# Side-chain swaps in a minibinder against a thioredoxin-like protein

The target was a thioredoxin-like fold domain-containing protein from Cyanophyceae.

Target sequence: MDTLNIEIIGLNTESRRLLENNVCTAVAKLGVPAKVNCNSDLGEINRRRLRCTPALIVNGQIICQGKILASKQIQSLLLESIG

Starting binder sequence: SPNKKEKRRELKELLRIIMPTILGEKPSEKVIDKIADKMIKENGDFVSIDTMVKLGKEFEKEEKKEKKKQ

Computed backbone of the complex, before any changes:
Amino acid sequence: MDTLNIEIIGLNTESRRLLENNVCTAVAKLGVPAKVNCNSDLGEINRRRLRCTPALIVNGQIICQGKILASKQIQSLLLESIG
Amino acid sequence: SPNKKEKRRELKELLRIIMPTILGEKPSEKVIDKIADKMIKENGDFVSIDTMVKLGKEFEKEEKKEKKKQ
């Protein structure tokens, strides 16, 4: 099983922190190997052509933008990425 | 609270990075201030790049109009 590469990109806001927490909770509950990086590198928003933030990116794929997924939703999406 | 001030600062920095690429020219600080204030008031913690672009074009057009009337 390869390590999931999870990125959370957005301004340093409460919404981004909530998404960070939900992602960390989902990873912990699944017990999967994952590398989680959270940042507000504003150049990444432009370079990746994100349309909304905060954004959740798993293994290079934009999973969601401009919304806060619940931990259960993230768990389901991460399991699909493993499969 | 300092959270709103910090969000405004970061949002302005994002506008300075994105708007020149999209508009083809550097927006004035007055335009950046107007966009940031409007986005904070109406959009909360979320950022929409489409909204930034729309407001940037809108306020830049208004600024040029005001200069011509002077």

All structures and binding effects described here were inferred by computation rather than observed.

Round 1. The binder received K to L at position 7, in helix 1, and V to K at loop position 47. K7 had grazed target T13, while V47 had rested against target L11 and shared a backbone hydrogen bond with target T53. After these swaps, predicted affinity fell below that of the starting design, which remained the current lead. No reliable binding arrangement emerged. A charged lysine may have suited the nonpolar contact at 47 poorly, although neither swap was isolated.

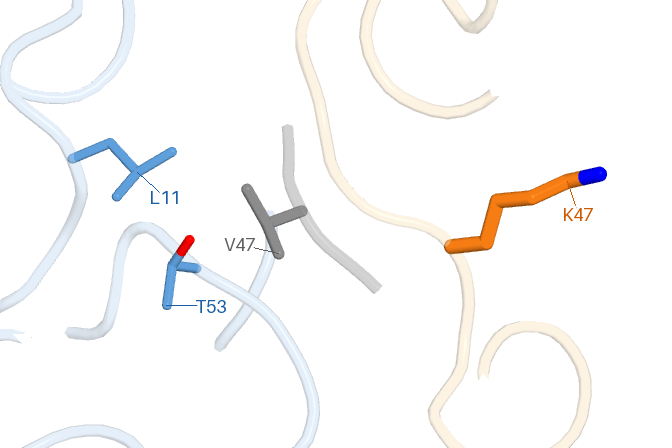
V to K at position 47, overlaid on the earlier pose near target L11 and T53, with the old side chain gray, the new one orange and target residues blue. Here and below, any dashes link polar atoms that lie close in one sampled model; the text goes by what most predictions agree on, which may be fewer bonds.

Round 2. The binder's loop received D to A at position 45 and V to A at 47, the residue against target L11. D45 had touched target T13 and S15, hydrogen-bonding to S15 and to the backbone of E14 and S15. Against the current lead, the pair was predicted to lose on binding. Its placement was uncertain, plausibly because alanine offered neither aspartate's hydrogen-bonding oxygens nor valine's nonpolar surface.

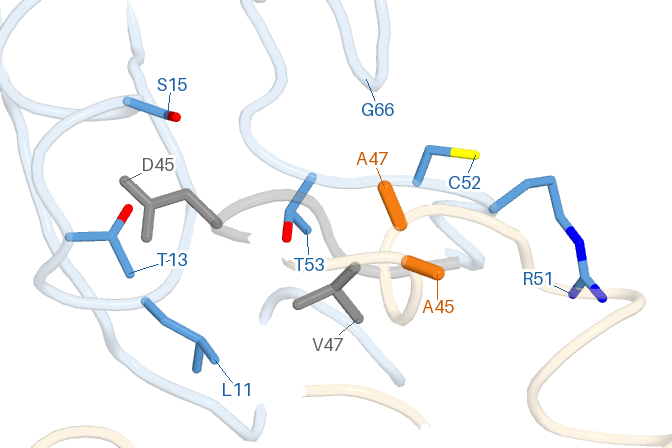
The alanine swaps at 45 and 47, overlaid on the earlier pose near target L11, T13, S15 and T53.

Round 3. Three loop swaps came together: D to N at position 45, F to W at 46 and S to F at 48. Next to D45's hydrogen bonds, F46 had lain against target S15, P54 and G66 to I68, and S48 had brushed target R51 and C52. The variant's affinity was estimated to be lower than the current lead's. It had no dependable pose, and either the lost charge or the added aromatic bulk could have been responsible.

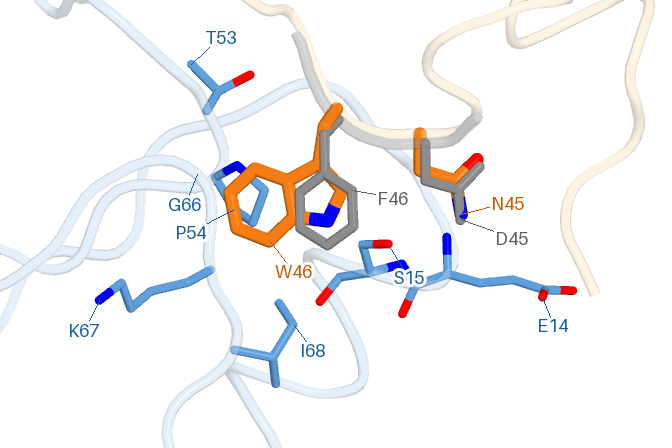
F to W at 46 and D to N at 45, overlaid on the earlier pose near target E14, S15, P54 and I68.

Round 4. The swaps were E to Y at position 6 and E to L at 13, in helix 1, and D to H at 50, in helix 3. E6 had hydrogen-bonded to target N12, E13 had touched target L42, and D50 had formed a salt bridge with target R51. Together they brought a predicted loss in affinity relative to the current lead. The complex could not be modelled with confidence, perhaps because the hydrogen bond and salt bridge had both lost their acidic partners.

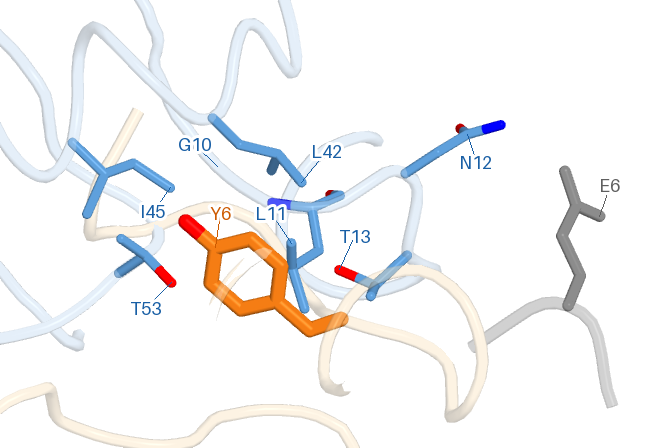
E to Y at 6, overlaid on the earlier pose near target L11, N12 and T13.

Round 5. K to R at position 7 replaced the helix 1 lysine that skimmed target T13. Against the current lead, it was predicted to tie on binding and was not kept. Arginine met T13 more fully, but this extra contact apparently added little.

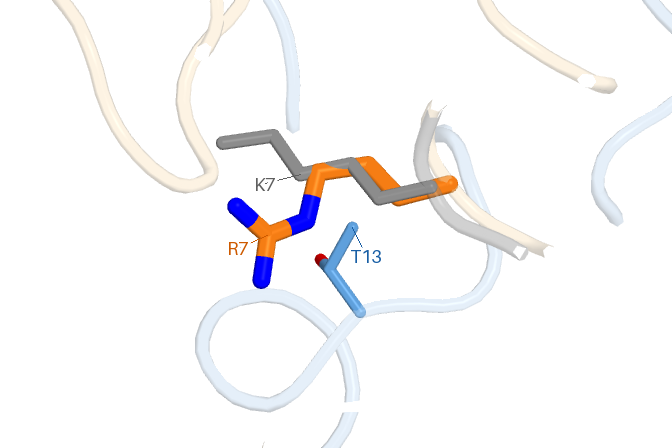
K to R at 7, beside target T13.

Round 6. Helix 1 received E to Q at position 10 and T to S at 21. E10 had hydrogen-bonded to the backbone of target N12, whereas T21 had no lasting contact. The variant's affinity was estimated to be higher than the current lead's, and it became the new lead. Q10 kept the hydrogen bond and also settled against target L11 and N12, while S21 stayed clear. A neutral amide may have sat more comfortably beside leucine than a charge did, though the swaps were not separated.

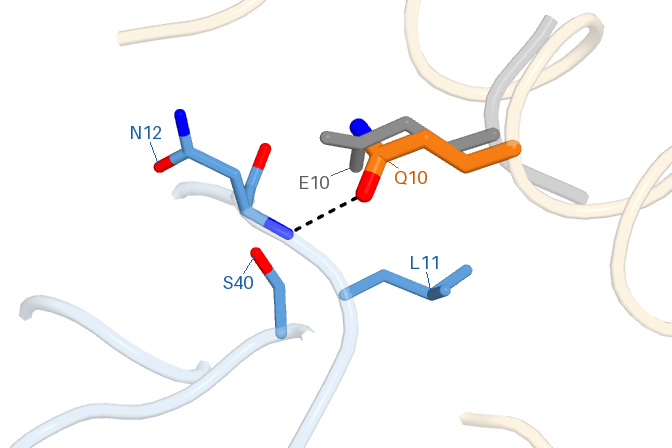
E to Q at 10, with target L11, N12 and S40.

Round 7. The swaps were L to H at position 14, D to K at 45, S to A at 48 and D to E at 50. L14, in helix 1, had lain against target L42 and I45. D45 had bonded to target E14 and S15, S48 had skirted target R51 and C52, and D50 had paired with R51. Predicted affinity dropped far below the current lead's. No trustworthy pose remained, with a polar ring on a hydrophobic patch and the charge reversal at 45 both plausible causes.

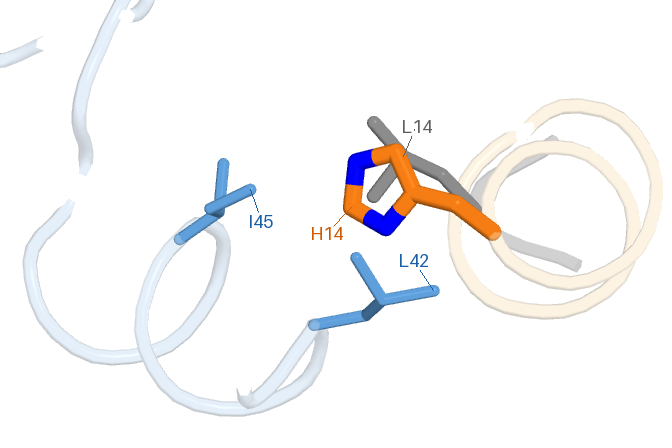
L to H at 14, overlaid on the earlier pose near target L42 and I45.

Round 8. V to Y at position 47 replaced the loop valine that touched target L11 and paired with the backbone of target T53. Against the current lead, it was predicted to lose heavily on binding. This single swap left the binder's placement unresolved, suggesting that a large ring could not fit where the two backbones met.

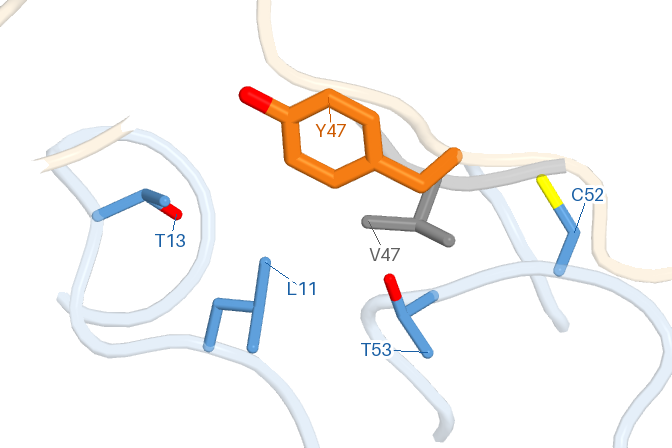
V to Y at 47, with target L11, T13, C52 and T53.

Round 9. K to R at position 54 altered a helix 3 residue with no persistent target contact. The variant's affinity was estimated to exceed the current lead's, and the swap was carried forward. Arginine also stayed off the target, so the contacts did not explain the gain.

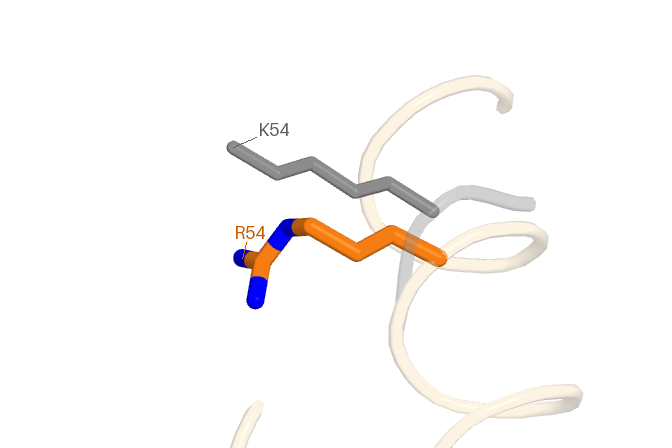
K to R at 54, with no target residue near enough to draw.

Round 10. The swaps were K to L at position 7, F to I at 46 and K to D at 67. In the current lead, K7 touched target T13, F46 covered target P54 and G66 to I68, and binder K67, in helix 3, was free of the target. The trio gave a predicted gain in affinity and was retained. L7 lightly touched target L11 and T13, I46 kept P54 and G66, and D67 made no contact. Binder D45 regained a hydrogen bond to the target's E14 backbone, so the smaller residue at 46 may have helped the loop settle. The retention of L7 also pointed to lysine at 47 as the likelier problem in round 1.

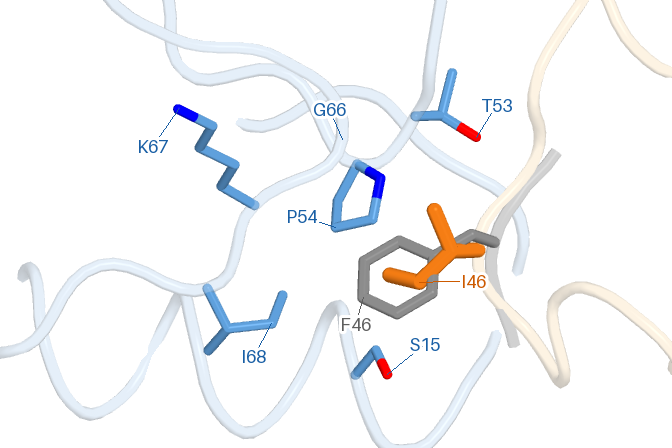
F to I at 46, with target P54, G66, K67 and I68.

Round 11. The loop received V to I at position 47, against target L11 and T53, and S to I at 48, at the fringe of target R51 and C52. Against the current lead, the pair was predicted to tie on binding and was set aside. I47 preserved valine's contacts and I48 pressed against C52, but binder L11 lost touch with target L11. Isoleucine was probably tolerated at 47 because it shares valine's branched, nonpolar shape.

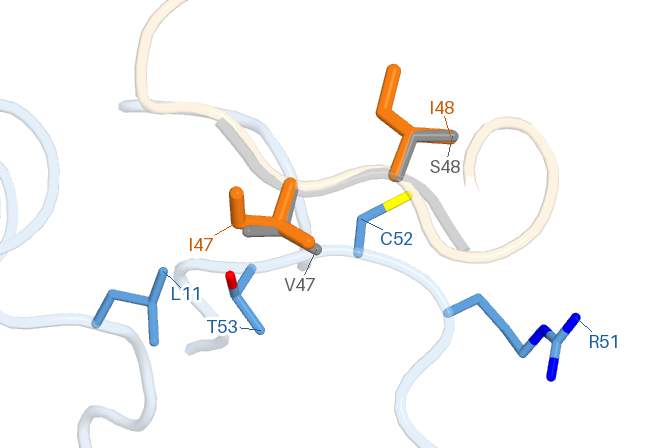
The isoleucine swaps at 47 and 48, with target L11, R51, C52 and T53.

Round 12. L to A at position 15, in helix 1, accompanied K to R at 57, in helix 3. Neither old residue had engaged the target. The variant's affinity was estimated to be higher than the current lead's, and both swaps were kept. The new residues also made no contact, but binder S21 gained a hydrogen bond to target N46, possibly through a small adjustment of helix 1.

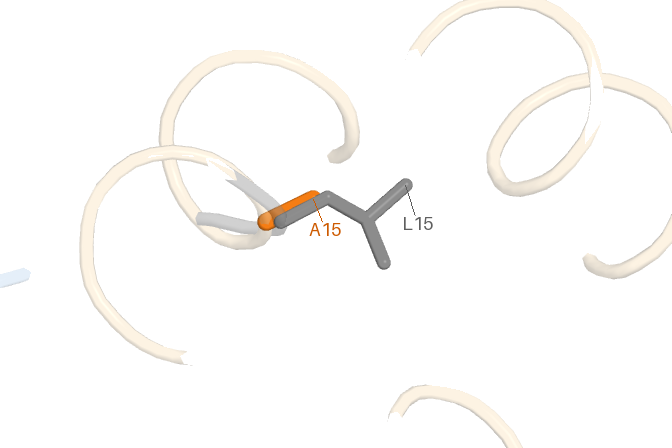
L to A at 15, with no target residue near enough to draw.

Round 13. The swaps were M to L at position 19 in helix 1, I to A at 32 in helix 2, and T to L at 51 and E to K at 58 in helix 3. None of these sites had held a stable target contact. Predicted affinity rose above the current lead's, and all four were carried forward. The contacts offered no explanation, since the new residues stayed off the target and the bond from S21 to target N46 disappeared.

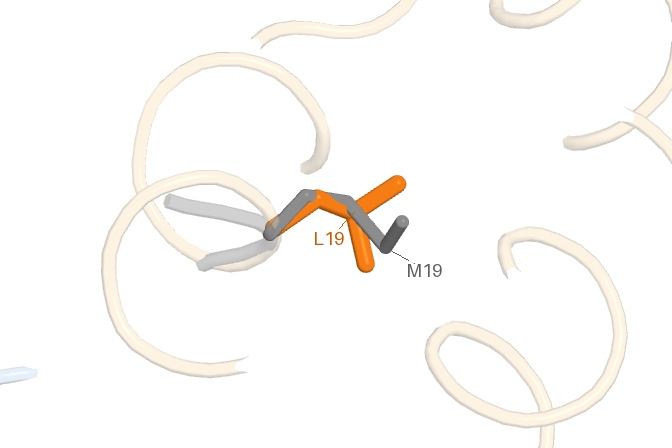
M to L at 19, with no target residue near enough to draw.

Round 14. K to D at position 69 reversed a charge near the end of helix 3, clear of the target. Against the current lead, it was predicted to tie on binding and was not adopted. D69 made no contact. The bond from S21 to target N46 returned, evidently with little influence.

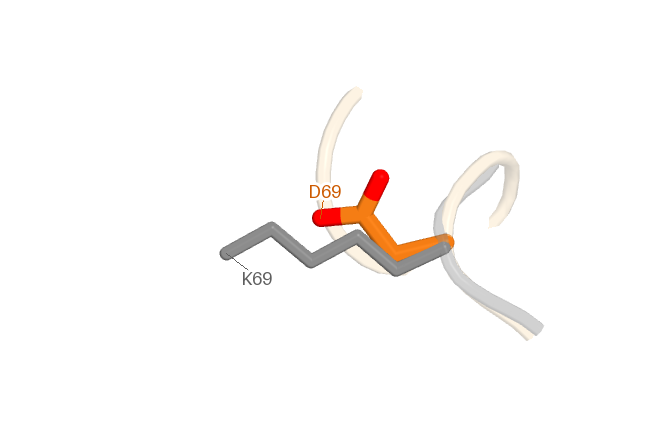
K to D at 69, with no target residue near enough to draw.

Round 15. I to T at position 18 replaced a helix 1 residue resting on target N46, and D to R at 45 replaced the aspartate engaging target T13 to S15. The variant's affinity was estimated to be far lower than the current lead's. T18 hydrogen-bonded to N46, but R45 retained only a bond from its own backbone to S15. Arginine cannot accept hydrogen bonds from backbone NH groups as a carboxylate can, which made it the likelier cause.

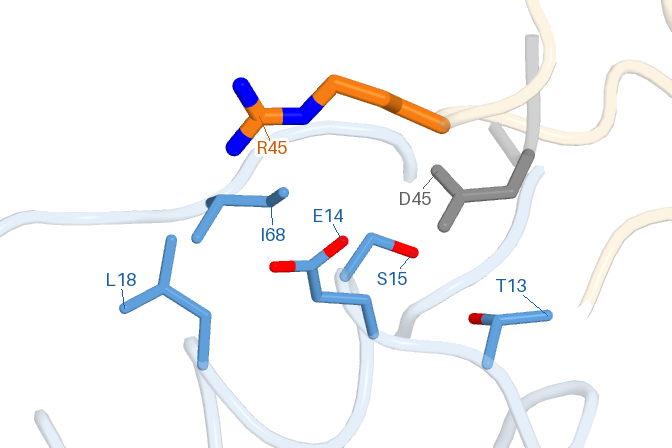
D to R at 45, with target T13, E14 and S15.

Round 16. The swaps were E to L at position 13, against target L42, and D to E at 45, against target T13 to S15. Predicted affinity was on a par with the current lead's, and neither was kept. L13 still touched L42, and E45 reproduced aspartate's contacts and hydrogen bonds. The carboxylate therefore seemed to matter more than side-chain length.

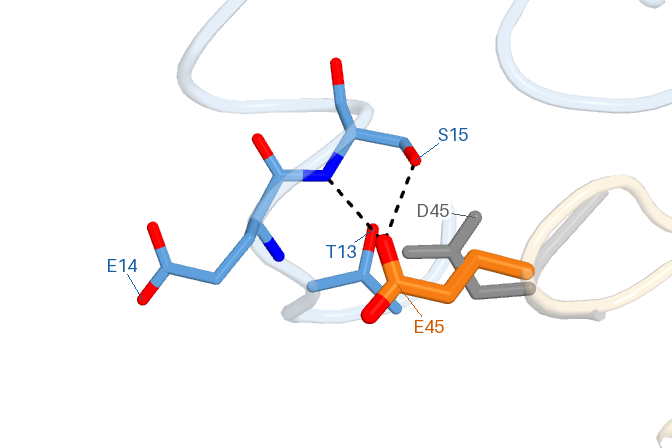
D to E at 45, with target T13, E14 and S15.

Round 17. K to Q at position 38, in helix 2, accompanied E to D at 63, in helix 3, both at sites without sustained target contact. Against the current lead, the pair was predicted to tie on binding and was dropped. Both new residues remained outside the interface.

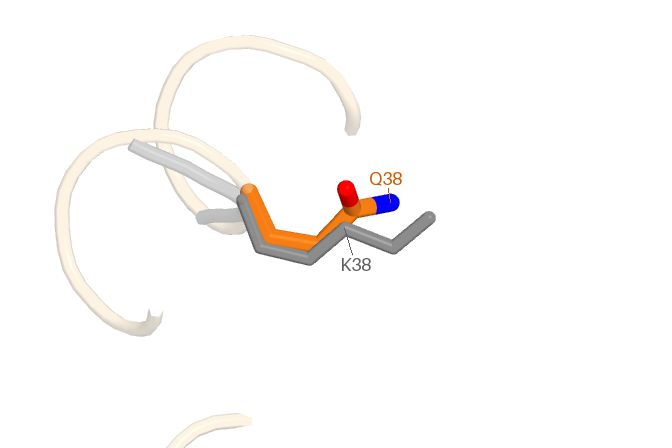
K to Q at 38, with no target residue near enough to draw.

Round 18. The swaps were I to K at position 22, in helix 1, and N to H at 43, in helix 2. Neither old residue had consistently reached the target. The variant's affinity was estimated to be close to that of the current lead, which stood. H43 made no contact, and K22 only grazed target N46, presumably too lightly to matter.

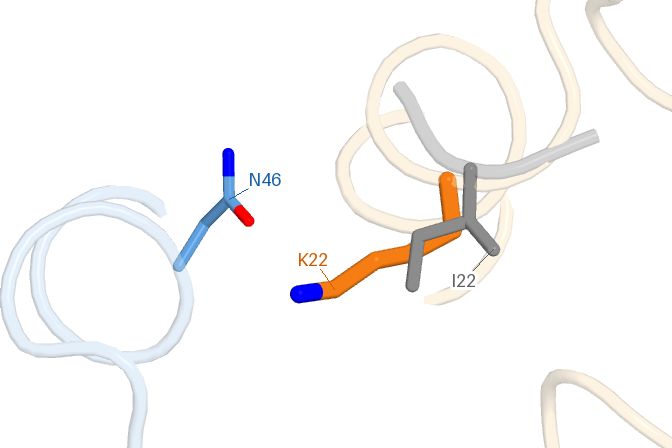
I to K at 22, beside target N46.

Round 19. Helix 1 received Q to F at position 10 and S to E at 21. Q10 had touched target L11 and N12 and bonded to the N12 backbone, while S21 had brushed target N46. The swaps brought a large predicted loss in affinity relative to the current lead and were discarded. F10 touched only target L11, which lost its contacts with binder L11 and V47. E21 bonded to N46, binder S1 bonded to target R17, and binder P2 met target N12 and T13. The ring, unable to keep the N12 bond, may have displaced the helix, although E21 could have contributed.

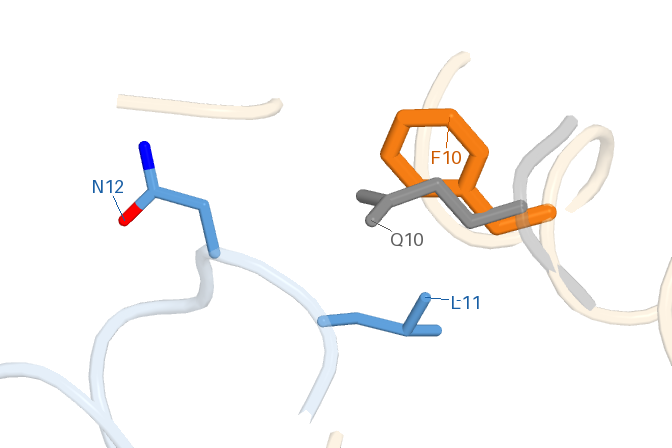
Q to F at 10, with target L11 and N12.

The best design was that of round 13, which combined the swaps from rounds 6, 9, 10, 12 and 13. Its predicted binding was far better than the starting design's, and its interface was modelled with confidence.

Final binder sequence: SPNKKELRRQLKELARIILPSILGEKPSEKVADKIADKMIKENGDIVSIDLMVRLGRKFEKEEKKEDKKQ

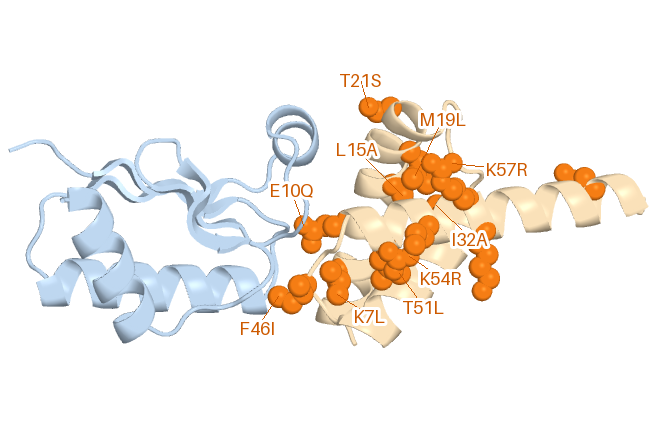
The final complex, with the target pale blue, the binder pale orange and side chains that differ from the start as orange spheres.

On this target, the predictions favored a binder loop with an acidic residue at 45 to bond with target E14 and S15, isoleucine at 46 near target G66 and I68, and valine or isoleucine at 47 against target L11. Backbone hydrogen bonds joined binder 47 and 49 to target T53 and R51, and binder D50 paired with R51. In helix 1, they favored a hydrogen-bonding residue such as glutamine at 10 for target N12. The final model also placed binder L11 on target L11, and nonpolar L14, I17 and I18 along target L42, I45 and N46, while position 13 tolerated glutamate or leucine.

The clearest thing to avoid was tyrosine at 47. Predicted binding also fell with lysine or alanine there, loss of the acid at 45, phenylalanine at 10, histidine at 14, tryptophan at 46 and either replacement at 50, although each came with other swaps. Extra contacts at the rim brought no consistent predicted benefit, whereas several swaps away from the interface did help the predictions, for reasons the contacts left unclear.